Q: The target is the helix-hairpin-helix domain-containing protein of Ferrimonas lipolytica, possibly just one domain of it: MSADKGTTTAAVKAPVSATSKAQSSKNRVNINSASATQLANGLTGIGAKKAQAIVEFRSTHGKFKNINELSKVKGIGAELIAKNIERIAL

The starting antibody Fv, numbered sequentially along each chain: VH: EVQLVESGGGLVQPGGSLRLSCAASGFTSSNYWGHWVRQAPGKGLEWVASILVDVSRTSYADSVKGRFTISADTSKNTAYLQMNSLRAEDTAVYYCARREFSDDDDSNPPTYWGQGTLVTVSS VL: DIQMTQSPSSLSASVGDRVTITCRASQSLFTYFAWYQQKPGKAPKLLIYSATTLDSGVPSRFSGSRSGTDFTLTISSLQPEDFATYYCQQFDVILNIMTFGQGTKVEIK

Predicted starting complex, target first:
């Protein structure tokens, strides 16, 4: 897909590692430290209920090790992660 | 019932440009994945470009990158493929396809296709 | 790049035969997988999506299965109207990449 592959190393942990990603840093939300309110405000399609689910998941299961683990949160599938891929930090 | 209708195909010289349109009707959401797929005569299906419309996230096959641009106008419920610097090998039937966005992995909607529009690039 | 290796490229079978077509994905982490039927001069018709879900109106003789990165389309009892070319397709939503197999032409003997 287009997805601006110019950065490429896409499969990596939000393809961020290789992509070096200063350009997205100020708009990113850290899913391991952000409050539910910050998650809901900073992520598209993730409202209060889904944001609370993220916080509860990391409290119970420990910090997310990679962006793929976000899909284990109920109500958050791969497409929703894809929509926010440039807005998510660990 | 949903429908996708492609238009804008035709005969064009090498180096020329065309814009294809994919007009949609019957869909209830403007949050979707749009795709262009082409098929050269006697050949298989080849992906061209995709867009996640809500965030304008695009991707392109290497064979068209830098020459083609996918876009969408949600107010007209229409997706586009702007094709520049056309080459003989771009000759194909171009299909648009559309799949609704799904928030979670429990929902998995089908992909809908248009009828195709022929692009011929020939001197 | 994600690759789809589809086999066989063609086959001939008799009405009533069980037909099996396979695709192997080189990698398939966040992907949606589908099977399409295409008859000459027509757009591809969706048969199966999500690897195993039959699209509305598709006859029950068609089924899809998945084992890891191996995907199979089965026609349990081939009918005359099943003469067509079949394509597998995956779409990786994270990489935003769509890939098709090269197709399998099914000819009725």
């Amino acid at each position: 897909m287009s997805a601006d592959k110019g950065t490429t190393t896409a499969a990596v942990k939000a393809p961020v590692s290789a992509t070096s990603k200063a350009q997205s840093s100020k708009n990113r939300v850290n899913i391991n430290s952000a409050s539910a309110t910050q998650l809901a405000n900073g992520l598209t399609g993730i409202g209060a209920k889904k944001a609370q689910a993220i916080v509860e998941f990391r409290s119970t299961h420990g910090k997310f090790k990679n962006i793929n683990e976000l899909s284990k949160v109920k109500g958050i599938g791969a497409e929703l992660i894809a929509k926010n891929i440039e807005r998510i930090a660990l | 019932e949903v429908q996708l209708v492609e238009s804008g195909g035709g005969l064009v010289q090498p180096g020329g440009s065309l814009r294809l349109s994919c007009a949609a009707s019957g869909f209830t959401s403007s949050n979707y994945w749009g795709h262009w797929v082409r098929q050269a005569p006697g050949k298989g299906l080849e992906w061209v470009a995709s867009i996640l419309v809500d965030v304008s996230r695009t991707s392109y096959a290497d064979s068209v990158k830098g020459r083609f641009t996918i876009s969408a106008d949600t107010s007209k419920n229409t997706a586009y493929l702007q094709m520049n610097s056309l080459r003989a090998e771009d000759t194909a039937v171009y299909y648009c396809a559309r799949r609704e966005f799904s928030d979670d992995d429990d929902s998995n909607p089908p992909t809908y296709w248009g009828q195709g529009t022929l692009v011929t690039v020939s001197s | 790049d994600i690759q789809m290796t589809q086999s066989p490229s063609s086959l001939s079978a008799s009405v009533g035969d069980r037909v099996t077509i396979t695709c192997r994905a080189s990698q398939s982490l966040f992907t949606y997988f589908a099977w399409y039927q295409q008859k000459p001069g027509k757009a591809p018709k969706l048969l199966i999506y999500s690897a195993t879900t039959l699209d509305s109106g598709v006859p029950s003789r068609f089924s899809g299965s998945r084992s890891g990165t191996d995907f199979t389309l089965t026609i349990s009892s081939l009918q005359p109207e099943d003469f067509a070319t079949y394509y597998c397709q995956q779409f990786d939503v994270i990489l935003n990449i769509m890939t098709f197999g090269q197709g399998t032409k099914v000819e009725i003997k």

A: All structures and binding outcomes here are computed predictions, not assay measurements.

Q: With the starting design as the reference, what is expected of heavy-chain F101W and D103Q, in CDR-H3?

A: Binding is likely comparable, so the reference stays. W101 keeps the packing of F101 against target E79, L80 and K83 and adds hydrogen bonding to E79. Q103 gives up a salt bridge to target K50 and a backbone hydrogen bond to G77. Gains and losses may cancel.

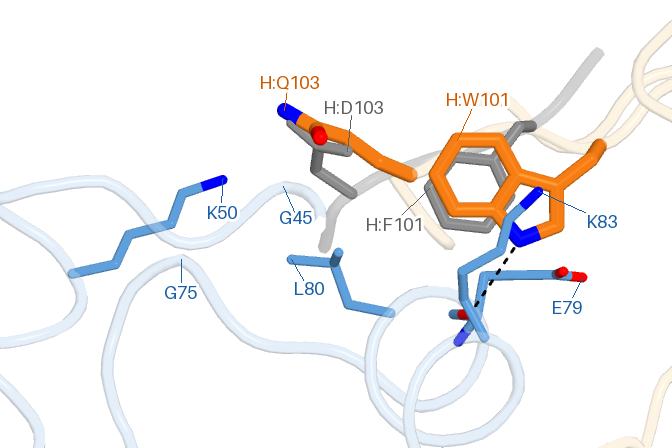
Heavy-chain F101W and D103Q near target K50, E79, L80 and K83, with old side chains gray, new ones orange and target residues blue. These views use one predicted model apiece and draw its polar contacts as dashes; the discussion ignores those that don't recur across predictions.

Q: Which way does affinity move with heavy-chain S50H and S59R, in CDR-H2, plus light-chain N96I, in CDR-L3?

A: Sharply downward, by prediction, and the complex cannot be placed reliably. None of the original residues holds a steady target contact, so lost contacts do not explain it.

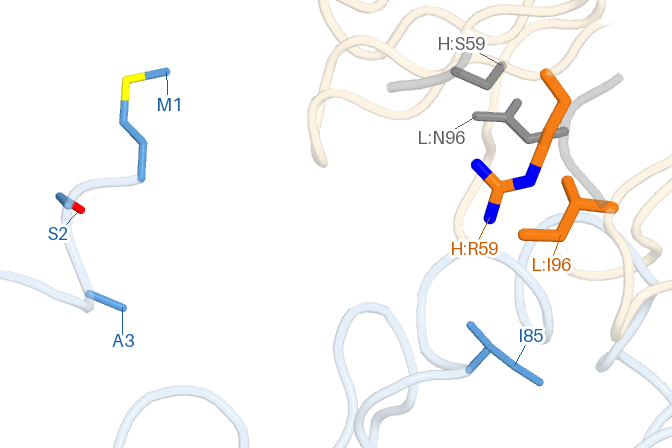
Heavy-chain S59R and light-chain N96I with target M1, S2, A3 and I85.

Q: Is the mutant with heavy-chain S50L and T58S and light-chain I94V a stronger binder?

A: No, it is predicted to be far weaker, with no dependable pose. Only I94 has steady contacts to lose, resting against target I81 and A82. A shorter valine may cover that hydrophobic patch less well, though the other substitutions could matter too.

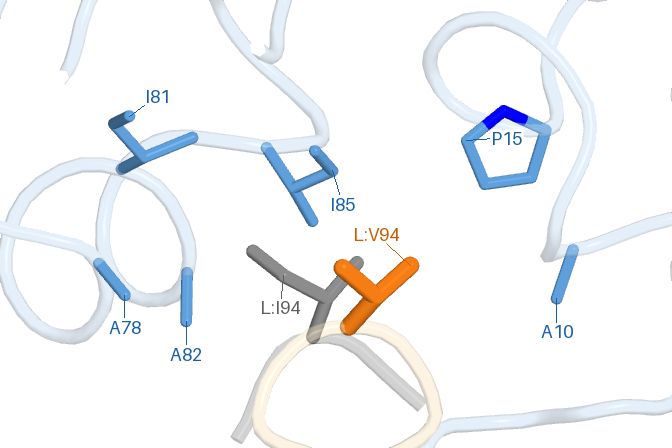
Light-chain I94V, overlaid on the reference pose, near target A78, I81 and A82.

Q: Do heavy-chain T58I and S59Y tend to improve or spoil binding?

A: They are predicted to spoil it badly, leaving the pose uncertain. Both add bulk at CDR-H2 positions without steady target contacts, and the cause is unclear.

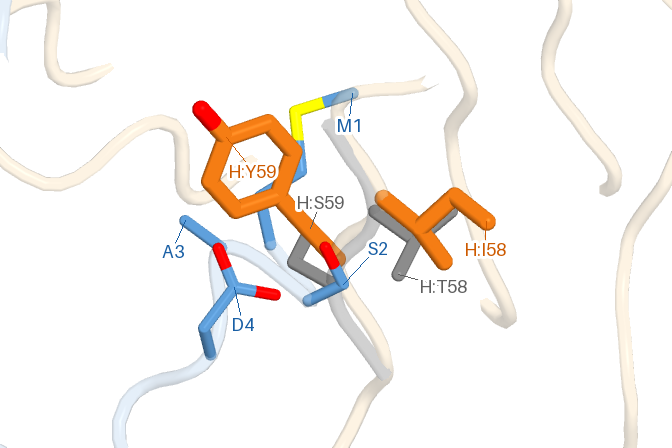
Heavy-chain S59Y and T58I, overlaid on the reference pose, with target M1 to D4.

Q: What is the expected outcome of heavy-chain S59D and R99Y with light-chain I97F?

A: Likely severe impairment, with no trustworthy pose. S59 and I97 make no lasting target contact, but R99, in CDR-H3, forms a salt bridge with target E79. Tyrosine cannot supply that positive charge, which is one plausible cause.

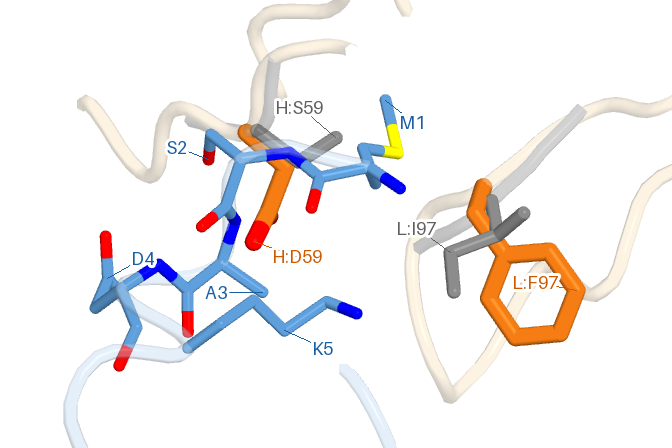
Light-chain I97F and heavy-chain S59D, overlaid on the reference pose, with target M1 to K5.

Q: Where does affinity go with heavy-chain N31D, in CDR-H1, and N108K, in CDR-H3?

A: Upward in the prediction, and this mutant becomes the reference. N31 only grazes target K83, whereas D31 forms a salt bridge with it. Position 108 goes from no stable contact to a salt bridge with target E79. The pose shifts and light-chain Y32 lets go of E79, but the new charge pairs apparently outweigh that.

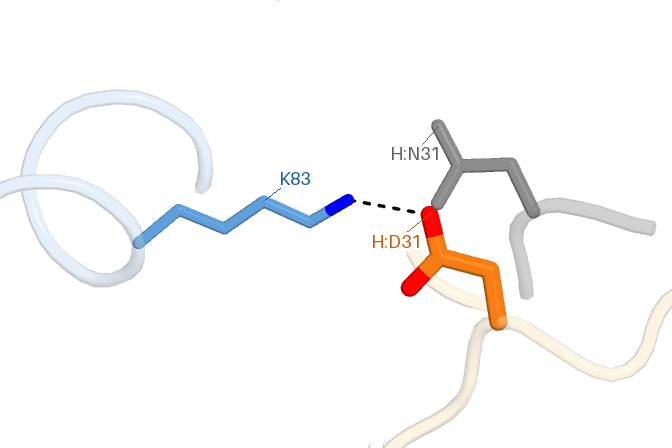
Heavy-chain N31D beside target K83.

Q: Does adding heavy-chain P109L and light-chain L29I and F30D give a stronger binder?

A: Yes, it is predicted to be stronger, and all three carry forward. In CDR-L1, F30 lies against target N68, S71 and A78, while D30 just brushes A78. The other two positions have no steady contact before or after. In the shifted pose, heavy-chain K108 loses its salt bridge, but heavy-chain D103 gains a backbone hydrogen bond to target G77 and light-chain Y32 returns to E79. The benefit may therefore be indirect.

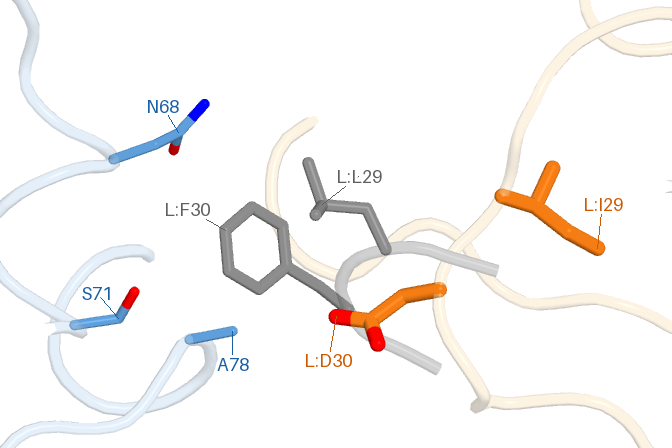
Light-chain F30D and L29I near target N68, S71 and A78.

Q: Do heavy-chain D54H and D105T with light-chain V93K help or harm binding?

A: They are expected to harm it greatly, and no reliable pose emerges. In the reference, D54 of CDR-H2 pairs with target K83, D105 rests on G77, and V93 of CDR-L3 rests on A78. Removing the acid beside a lysine, or putting a charge against an alanine, could each be costly.

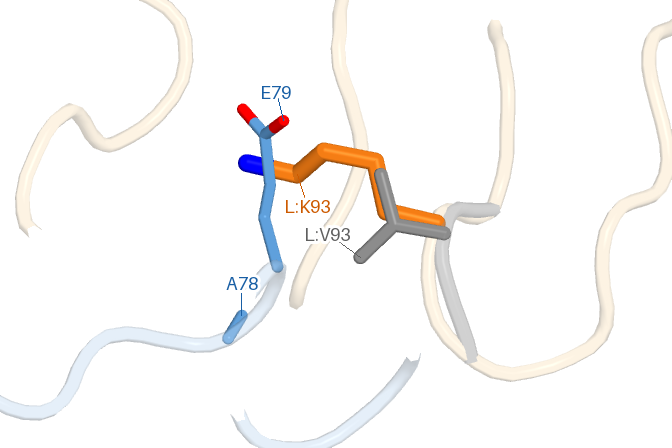
Light-chain V93K, overlaid on the reference pose, near target A78 and E79.

Q: How should heavy-chain D104R and D105M with light-chain V93L compare with the reference?

A: Binding is likely impaired. M105 extends its packing from target G77 to I76, and L93 from A78 to E79, while R104 loses the aspartate's faint contact with G75 and G77. As the pose shifts, heavy-chain D103 loses its backbone bond to G77 and its packing on L80, perhaps costing more than the larger side chains bring.

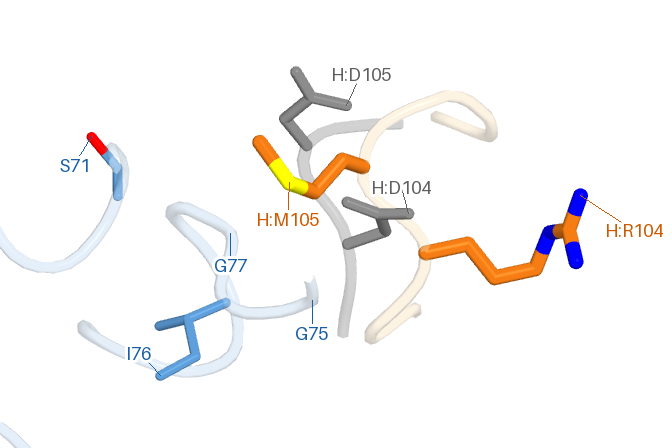
Heavy-chain D105M and D104R near target G75, I76 and G77.

Q: Which direction does affinity take with heavy-chain D103I and S107G plus light-chain Y32R?

A: Upward, as modelled, making this the new reference. I103 keeps hydrophobic contact with target L80 but drops the K50 salt bridge and G77 backbone bond. R32 only skims target A78 and E79, where tyrosine hydrogen-bonded to E79, and G107 comes just within reach of E79.

Heavy-chain W33, D54 and V55 lose some packing, but heavy-chain D106 now settles on target G77 and hydrogen-bonds to the backbone of A78 and E79. An acid suits the exposed backbone NH groups typical of a helix's start. Glycine's flexibility may help it get there, though no substitution can be credited alone.

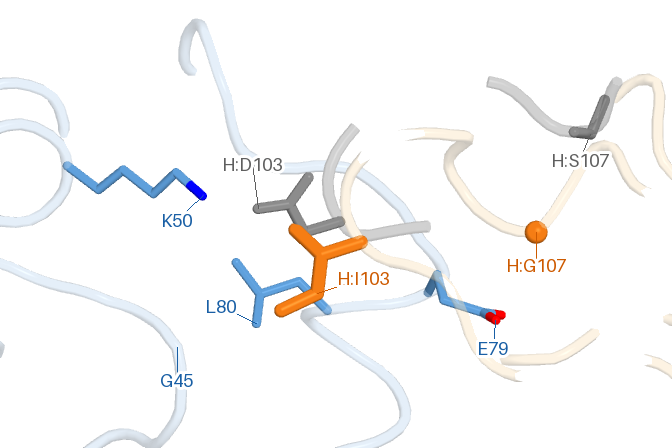
Heavy-chain D103I and S107G near target K50, E79 and L80.

Q: Is the mutant with heavy-chain R57D and F101H stronger than the reference?

A: No, it is predicted to be much weaker, with an unresolved pose. R57, in CDR-H2, lies against target I85, and F101 against E79 and K83. Both replacements are shorter or smaller and may give up that nonpolar contact.

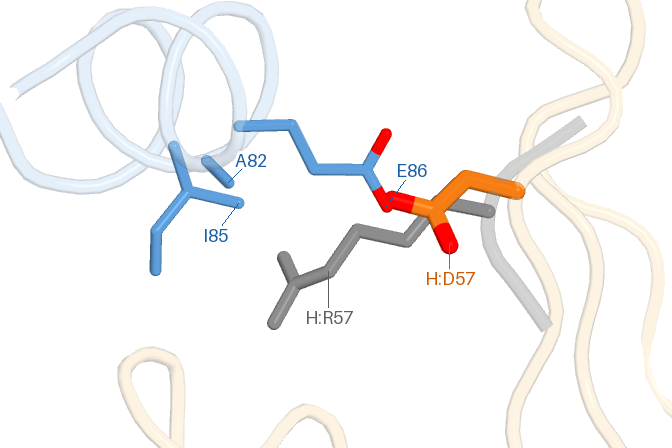
Heavy-chain R57D, overlaid on the reference pose, near target A82, I85 and E86.

Q: Do heavy-chain L52V and F101N with light-chain V93M improve or spoil binding?

A: They are predicted to spoil it severely, and the pose is unreliable. L52, in CDR-H2, only brushes target A82 and K83, while V93 sits against A78 and A82. Losing the large ring at 101 is again a suspect, but methionine could also crowd those alanines.

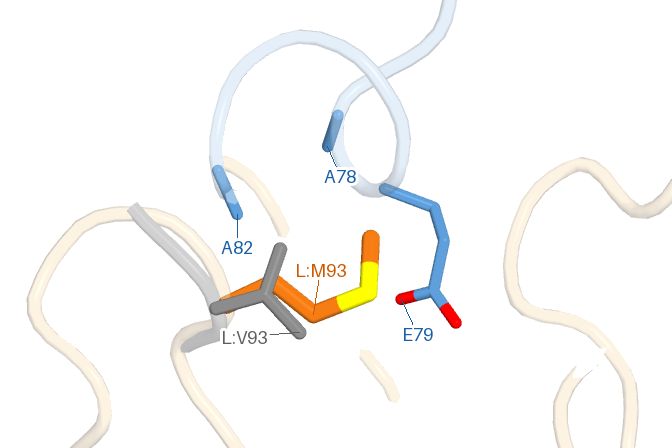
Light-chain V93M, overlaid on the reference pose, near target A78, E79 and A82.

Q: What is the forecast for heavy-chain W33L, F101Q and D106L?

A: Binding is likely far worse, without a credible pose. W33, in CDR-H1, hydrogen-bonds to target E79 and rests on A82, and D106 binds the backbone of A78 and E79. Leucine side chains can make neither kind of hydrogen bond, and the F101 ring goes too.

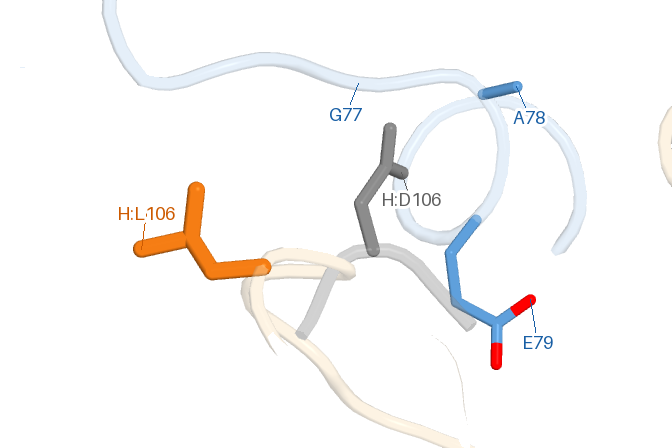
Heavy-chain D106L, overlaid on the reference pose, near target G77, A78 and E79.

Q: How does affinity move with heavy-chain D54Q and D106S plus light-chain I94L?

A: Downward, by prediction. Q54 reduces the salt bridge with target K83 to a hydrogen bond, and S106 loses its hold on G77, A78 and E79, although heavy-chain D105 partly fills in. L94 touches target A78, I81 and A82 as isoleucine does, so the lost acids are the likelier cause.

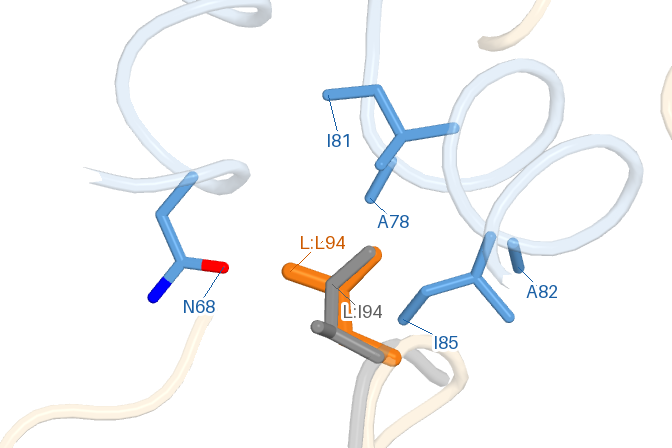
Light-chain I94L near target A78, I81 and A82.

Q: Do heavy-chain S102D and I103D make a stronger binder?

A: No, a weaker one is predicted. D102 keeps the serine's backbone hydrogen bond to target E79 but brings a like charge close to it. D103 loses the contact with L80, and heavy-chain D106 lets go of the target. Repulsion and a displaced loop may both contribute.

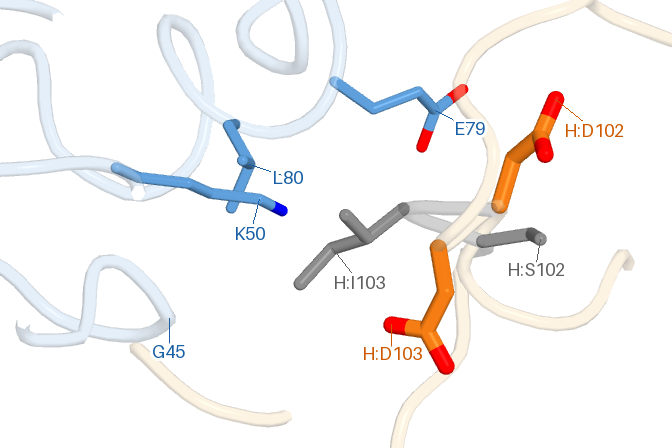
Heavy-chain S102D and I103D near target K50, E79 and L80.

Q: Is binding helped or hurt by heavy-chain F101Q with light-chain R32F?

A: It is predicted to be badly hurt. Q101 trades packing on target E79 and K83 for hydrogen bonds to them, and F32 packs against A78 and E79, which arginine only skims. But the pose shifts, heavy-chain S102 loses its bond to E79, and light-chain I94 leaves A78 and A82. The new contacts apparently cannot make up for these.

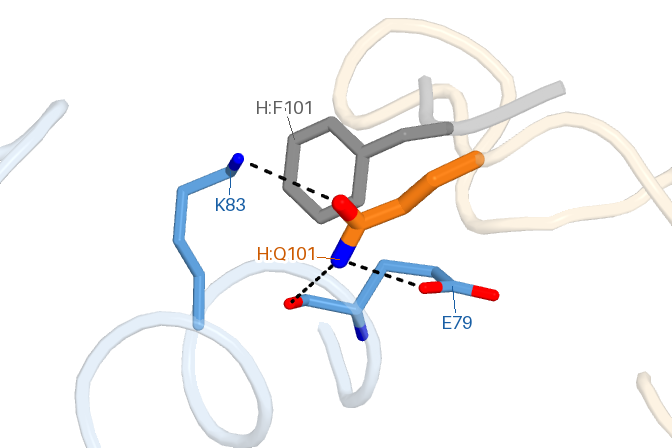
Heavy-chain F101Q beside target E79 and K83.

Q: What is expected from heavy-chain I103D, G107S and T111D?

A: Likely impaired binding. The first two restore starting residues, and D103 recovers its bonds to target K50 and G77 while leaving L80. Neither S107 nor D111 holds a steady contact. D106 again loses the target backbone, suggesting that its grip is worth more than the K50 salt bridge.

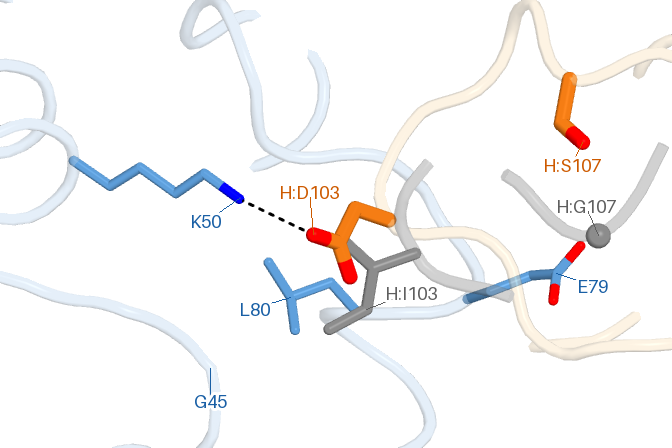
Heavy-chain I103D and G107S near target K50, E79 and L80.

Q: Which way does affinity go with heavy-chain L52V and light-chain R32S and I94V?

A: Steeply downward in the prediction, with no convincing pose. All three shrink a side chain. L52 and R32 touch the target only lightly, whereas I94 covers target A78, I81 and A82. Both mutants containing I94V fare very poorly, though it is never tested alone.

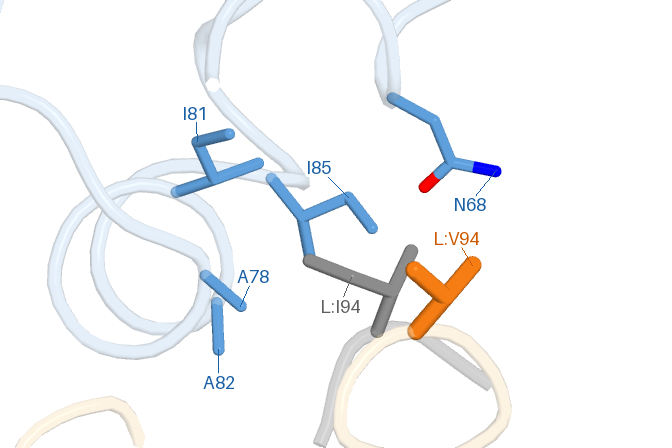
Light-chain I94V, overlaid on the reference pose, near target A78, I81 and A82.

Q: Which design is best overall?

A: The one carrying heavy-chain N31D, D103I, S107G, N108K and P109L with light-chain L29I, F30D and Y32R. It is predicted to bind far better than the start, with a confidently modelled interface.

Its sequence is: VH: EVQLVESGGGLVQPGGSLRLSCAASGFTSSDYWGHWVRQAPGKGLEWVASILVDVSRTSYADSVKGRFTISADTSKNTAYLQMNSLRAEDTAVYYCARREFSIDDDGKLPTYWGQGTLVTVSS VL: DIQMTQSPSSLSASVGDRVTITCRASQSIDTRFAWYQQKPGKAPKLLIYSATTLDSGVPSRFSGSRSGTDFTLTISSLQPEDFATYYCQQFDVILNIMTFGQGTKVEIK

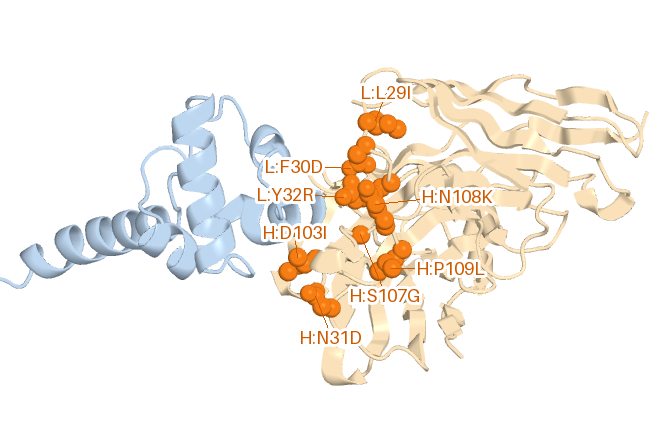
The final complex, with the target pale blue, the binder pale orange and side chains that differ from the start as orange spheres.

Q: What does this target want from a binder?

A: The predictions favor matching the charges and nonpolar patches of the target helix around A78 to I85. Target E79 takes a positive charge from heavy-chain R99 and hydrogen bonds from heavy-chain W33 and the S102 backbone. Target K83 takes acids, heavy-chain D31 and D54, while heavy-chain D106 caps the backbone at the helix's start.

They also favor a large aromatic at heavy-chain 101, between target E79 and K83, and hydrophobic cover elsewhere: heavy-chain I103 on L80, the long heavy-chain R57 side chain on I85, and light-chain V93 and I94 over the A78, I81 and A82 patch. A salt bridge to target K50 appears dispensable.

They disfavor an acid at heavy-chain 102, a polar replacement at 101, removal of the acids at 54 and 106, added bulk at heavy-chain 50 or changes at 59, and a shorter side chain at light-chain 94. Because every mutant combines substitutions, these preferences for single positions remain inferences.